Scientist: Our target is a prefoldin subunit from Panagrolaimus, and the site lies along its helices, where nonpolar patches sit among charged residues.

The target sequence is: MGENEYDEQVKEGFTKLQKQMFESKQLISMEEETKALKERQMEIAKTILKRVNDIDAAKTMYRQIGRAYVVSTKEDEIKRMEKIVSECAADIKKSEEKKKYVVRSLEDAQNNLREMIATRKS

The starting 67-residue minibinder is: SREELVRFGRGQLARFQAMLRSYEADIERGKRDPSRQSQKDAAEARFMRKFARVWIDFAEDFIRLEE

Colleague: The binder meets that site with two helices. All the structures and outcomes here are computed predictions, plausible but untested by measurement.

Scientist: Each variant builds on the best so far, the working design. Where does lysine 40 to methionine land?

Colleague: On par, as predicted. This second-helix position trades a hydrogen bond to target Ser29 and a salt bridge to Glu33 for packing against Ala36, while still touching Glu33.

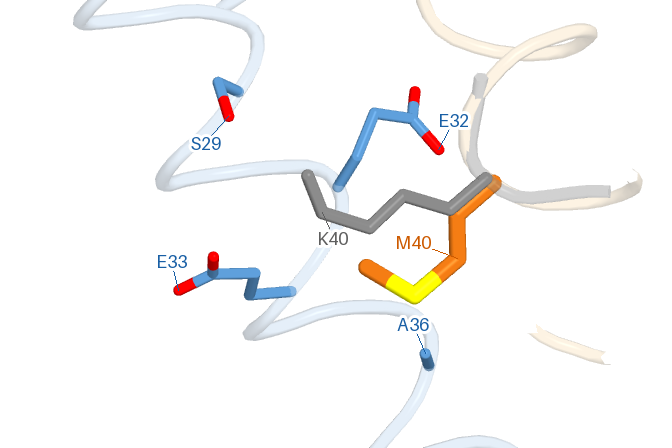
Lysine 40 (gray) to methionine (orange), with target Ser29, Glu33 and Ala36 in blue. Here and below, any dashes link polar atoms that lie close in one sampled model; the text follows the consensus of the predictions, so the two can differ.

Scientist: Which binds more strongly, the working design or phenylalanine 47 to lysine with phenylalanine 62 to valine?

Colleague: The working design, by prediction. These second-helix rings cover target Ile28 and Lys99, and Val10, Phe14 and Ile117, respectively. Lost nonpolar packing may explain it, but the variant cannot be placed reliably.

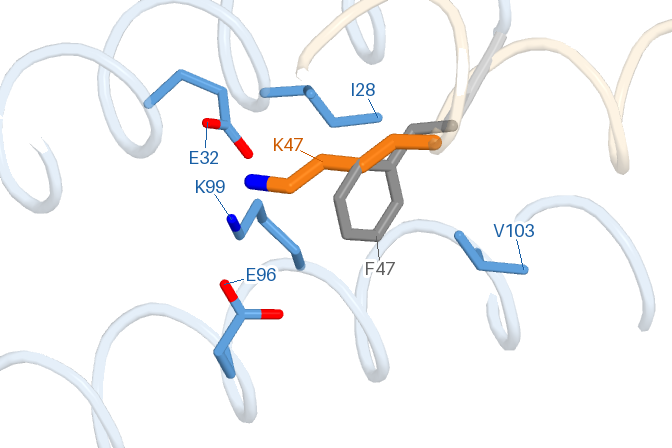
Phenylalanine 47 to lysine, overlaid on the earlier pose, near target Ile28 and Lys99.

Scientist: Is serine 1 to aspartate better, worse or a tie?

Colleague: A predicted tie. This loop residue keeps its backbone hydrogen bond to target Asp7, so its side chain seems unimportant.

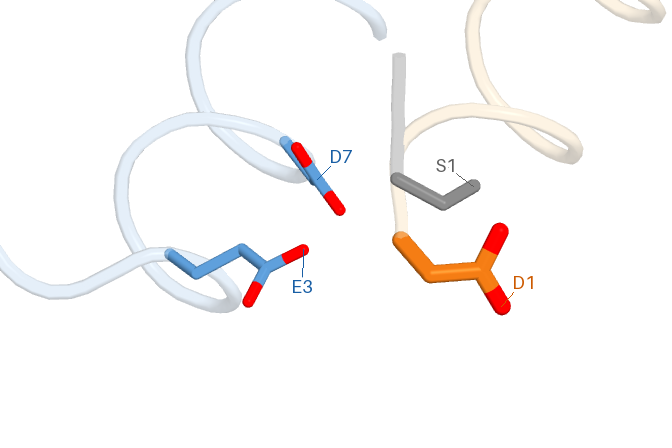
Serine 1 to aspartate, near target Glu3 and Asp7.

Scientist: Is methionine 48 to aspartate with phenylalanine 51 to methionine worth pursuing?

Colleague: No, predicted binding is worse. Midway along the second helix, Met48 lies against target Met21 and Lys25, and Phe51 against Val103 and Leu106. The new arrangement is uncertain, though burying a charge could be costly.

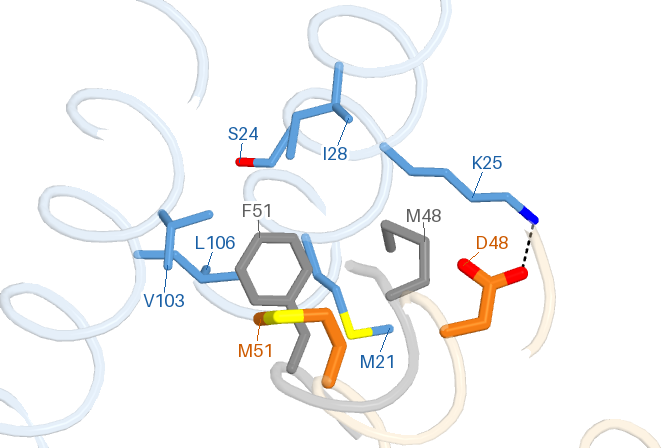
Methionine 48 to aspartate and phenylalanine 51 to methionine, near target Met21, Lys25, Val103 and Leu106.

Scientist: Would arginine 15 to phenylalanine with phenylalanine 47 to lysine be an upgrade?

Colleague: No, a predicted downgrade, with no dependable structure. First-helix Arg15 only grazes target Gln18, so I suspect the lysine near nonpolar target Ile28, although neither swap is isolated.

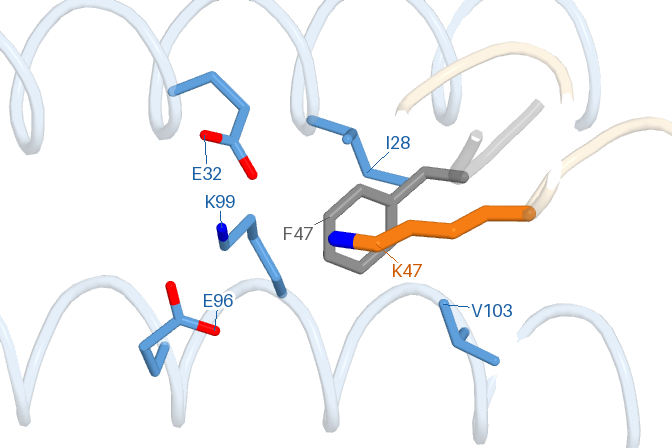
Phenylalanine 47 to lysine, near target Ile28, Lys99 and Val103.

Scientist: Where does glutamine 12 to methionine land?

Colleague: Level with the working design in the predictions. This first-helix position stays against target Phe14, and packing with Gln18 apparently substitutes for a hydrogen bond to it.

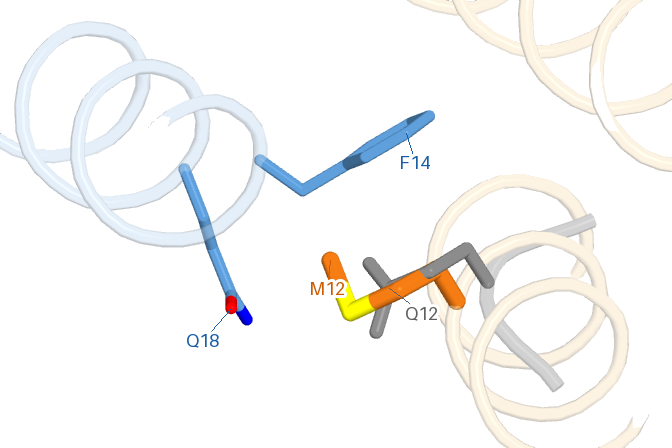
Glutamine 12 to methionine, near target Phe14 and Gln18.

Scientist: How does phenylalanine 8 to asparagine rank?

Colleague: The working design is predicted to bind more strongly. Its first-helix ring rests on target Lys11 and Phe14. Asparagine's placement is unclear, but a small polar group probably cannot replace that surface.

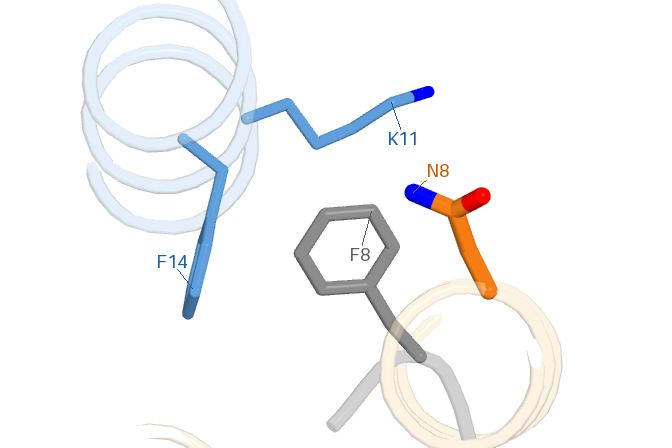
Phenylalanine 8 to asparagine, near target Lys11 and Phe14.

Scientist: Methionine 48 to tyrosine: better, worse or tie?

Colleague: Worse, as modelled. A rigid ring may fit less well than flexible methionine against target Met21 and Lys25, though no reliable structure shows this.

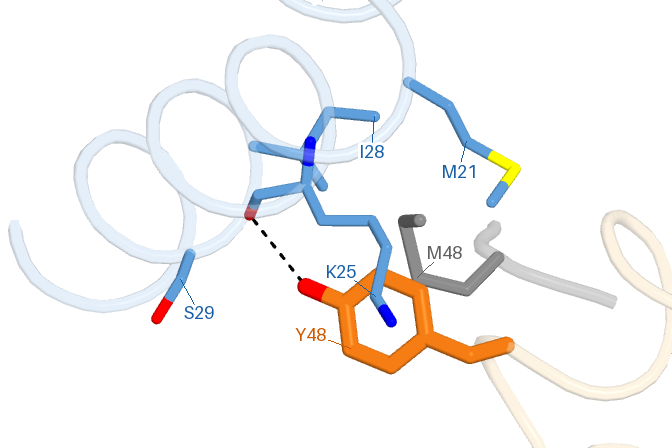
Methionine 48 to tyrosine, near target Met21 and Lys25.

Scientist: Is glutamine 12 to methionine with phenylalanine 16 to lysine worth pursuing?

Colleague: No, it is expected to bind worse. Met12 alone is neutral, which implicates Lys16. The geometry is unresolved, but a charge replaces a first-helix ring that covers target Gln18 and Met21.

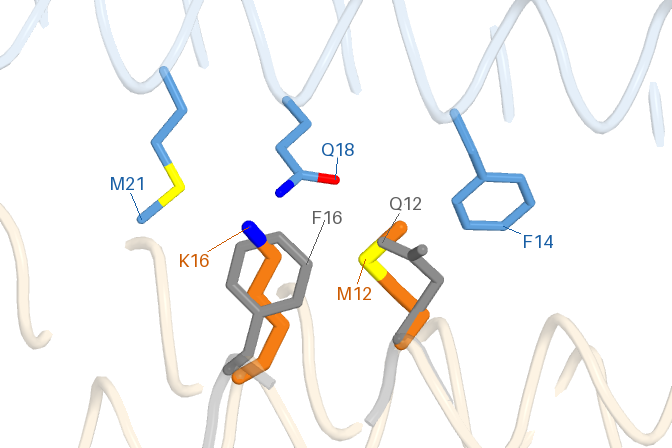
Glutamine 12 to methionine and phenylalanine 16 to lysine, near target Phe14, Gln18 and Met21.

Scientist: Suppose we swap phenylalanine 51 to leucine and phenylalanine 62 to isoleucine. An upgrade?

Colleague: More of a wash, the predictions say. Leu51 keeps target Leu106 and exchanges Val103 for Met21, while Ile62 keeps target Val10 and Phe14 but loses Ile117. Sizeable nonpolar side chains seem sufficient here.

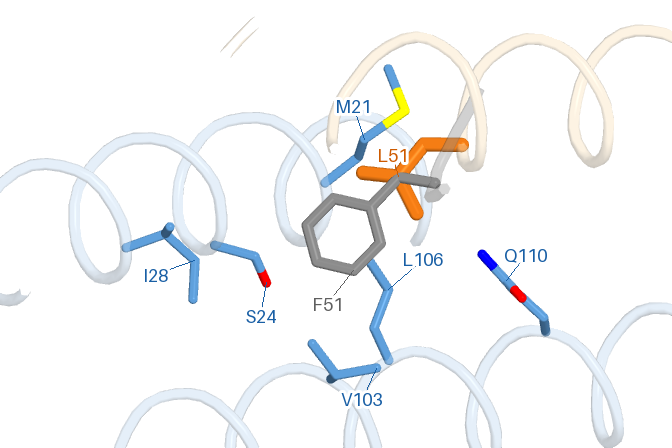
Phenylalanine 51 to leucine, near target Met21, Val103 and Leu106.

Scientist: Where does leucine 65 to tryptophan with glutamate 66 to glutamine land?

Colleague: On par, as computed. At the second helix's end, Trp65 settles against target Ile117 and Lys121, which leucine only brushes, while Gln66 loses a hydrogen bond to target Tyr6. These changes may cancel, or both matter little.

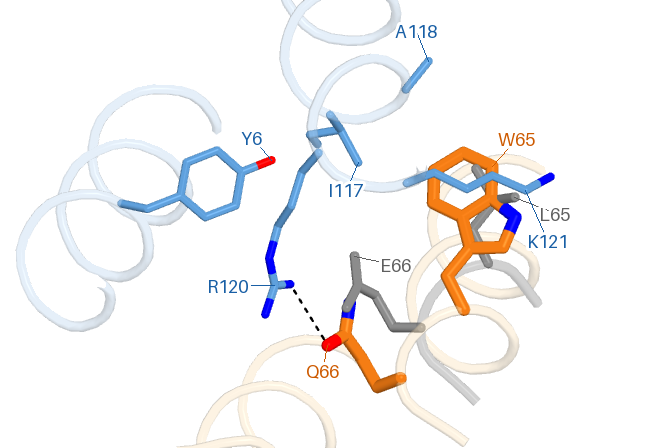
Leucine 65 to tryptophan and glutamate 66 to glutamine, near target Tyr6, Ile117 and Lys121.

Scientist: Rank glutamine 12 to glutamate with lysine 40 to alanine against the working design.

Colleague: The working design has stronger predicted binding. The variant's contacts are uncertain. Both positions tolerate methionine, so the trouble may be a charge beside target Phe14, or lost packing against Glu33.

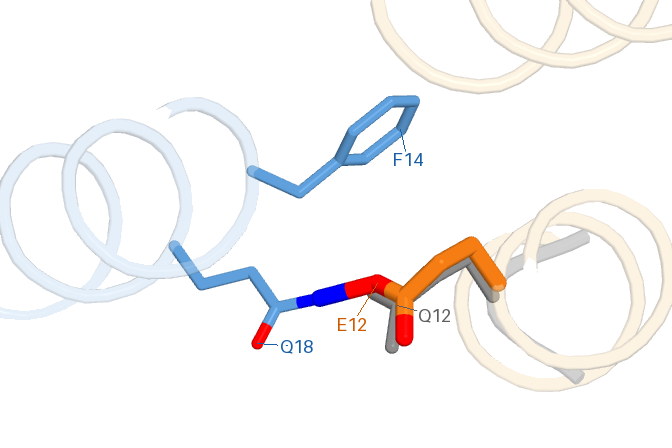
Glutamine 12 to glutamate, near target Phe14 and Gln18.

Scientist: Tryptophan 55 to alanine: better, worse or tie?

Colleague: Better, by a large predicted margin, and it becomes the working design. Second-helix Trp55 presses against target Phe14, Leu17 and Gln110, which alanine scarcely reaches. Yet binder Phe16 now meets target Phe14, Met48 meets target Leu106, and Phe51 gains a backbone hydrogen bond to target Gln110. I infer that the bulky ring keeps its neighbors from seating. The gain comes despite losing polar links to target Asp7 and Lys11.

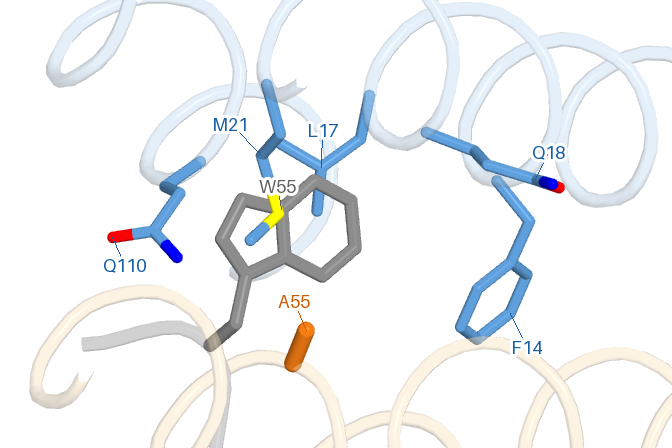
Tryptophan 55 to alanine, near target Phe14, Leu17 and Gln110.

Scientist: With Ala55 carried forward, is arginine 15 to glutamine worth pursuing?

Colleague: Not for binding, which is predicted to be unchanged. Either side chain lies against target Gln18, so the charge looks dispensable.

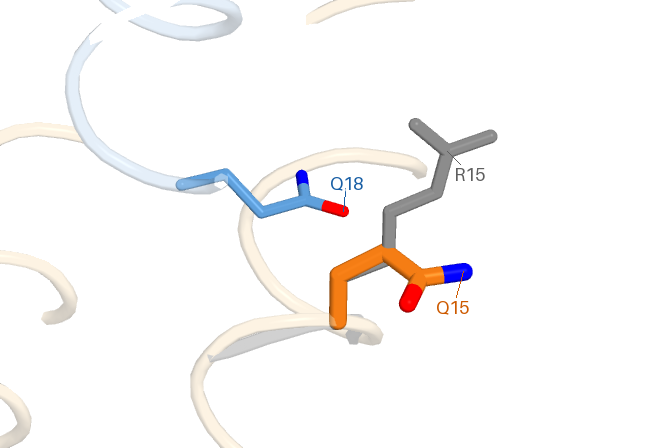
Arginine 15 to glutamine, near target Gln18.

Scientist: Would methionine 19 to glycine with phenylalanine 58 to asparagine be an upgrade?

Colleague: No, a predicted wash. First-helix position 19 lets go of target Gln18 and Met21. Second-helix position 58 loses target Phe14, Gln110, Leu113 and Ile117, keeping only Arg114. Binder Ala59 gains target Phe14, but the contacts don't explain why so much loss is tolerated.

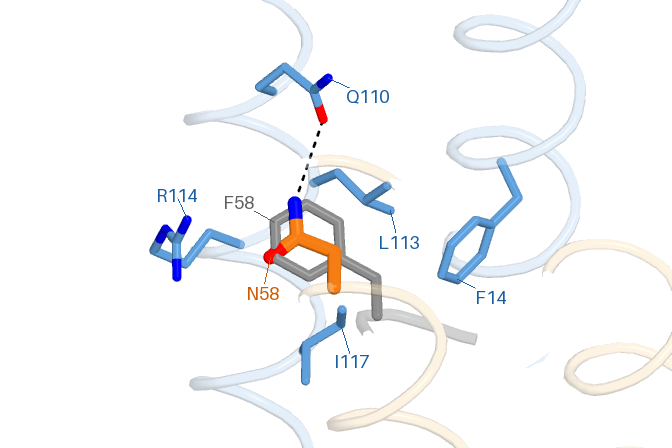
Phenylalanine 58 to asparagine, near target Phe14, Leu113, Arg114 and Ile117.

Scientist: Where does phenylalanine 16 to tryptophan land?

Colleague: Far below the working design in the predictions. Tryptophan still touches target Phe14, Leu17 and Met21, and hydrogen bonds to Gln18. Elsewhere, salt bridges rearrange and binder Met48 loses target Leu106. The larger ring may shift the binder, though the contacts hardly explain so large a drop.

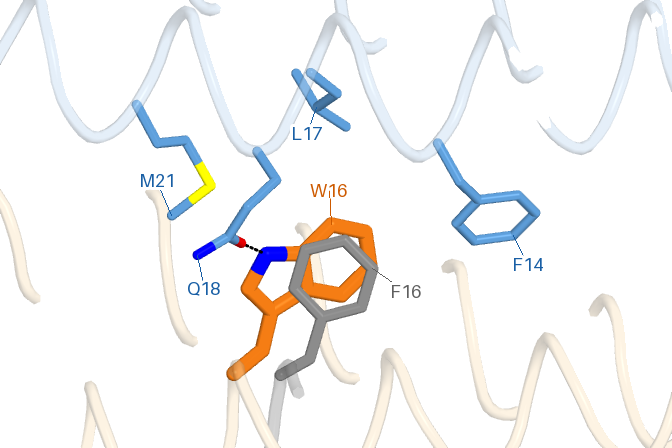
Phenylalanine 16 to tryptophan, near target Phe14, Leu17, Gln18 and Met21.

Scientist: Which binds more strongly, the working design or phenylalanine 47 to isoleucine with phenylalanine 58 to leucine?

Colleague: The variant, by prediction, so both swaps are kept. Ile47 holds target Ile28 but gives up Val103, which binder Phe51 picks up. Leu58 retains target Phe14, Leu113, Arg114 and Ile117, releasing Gln110. Binder Lys40 and Ala59 also reach target Glu32 and Phe14, respectively. Smaller nonpolar side chains may allow a closer fit, but neither swap can take the credit alone.

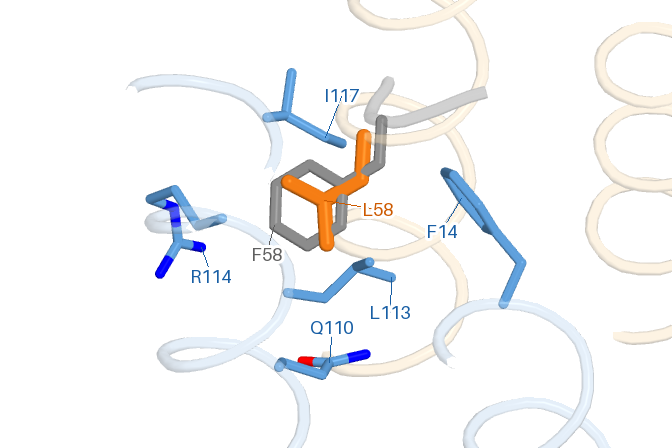
Phenylalanine 58 to leucine, near target Phe14, Leu113, Arg114 and Ile117.

Scientist: Which design is best overall?

Colleague: The one carrying Ile47, Ala55 and Leu58. Its interface is confidently modelled, and it is predicted to bind far better than the start.

Its sequence is: SREELVRFGRGQLARFQAMLRSYEADIERGKRDPSRQSQKDAAEARIMRKFARVAIDLAEDFIRLEE

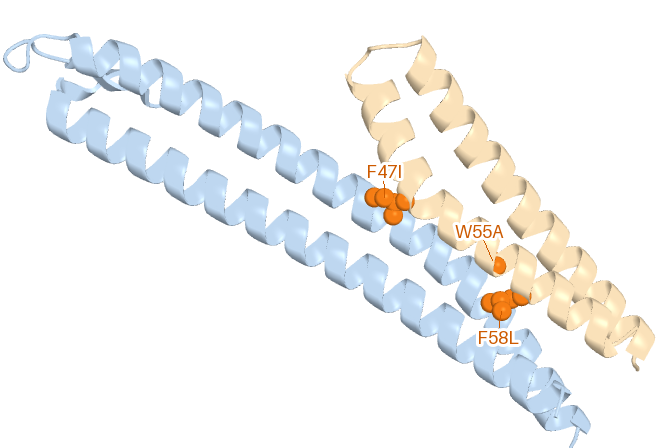
The final complex, with the target pale blue, the binder pale orange and the changed side chains as orange spheres.

Scientist: So what does this target want from a binder?

Colleague: The predictions favor a nonpolar face without excess bulk. Binder Phe8, Phe16, Leu58 and Phe62 surround target Phe14, while binder Ile47, Met48 and Phe51 cover the patch formed by target Met21, Ile28, Val103 and Leu106. Most clearly, they favor small alanine over tryptophan at 55. They also prefer phenylalanine at 8 and 16 and flexible methionine at 48, and accept branched nonpolar residues at 47, 51, 58 and 62. Position 58 even tolerates asparagine in one pairing, and several peripheral polar contacts seem negotiable.

They disfavor bulkier rings at 16 and 48 and a small polar residue at 8. Charges at 12, 16, 47 and 48 also look best avoided, although that evidence comes only from paired swaps.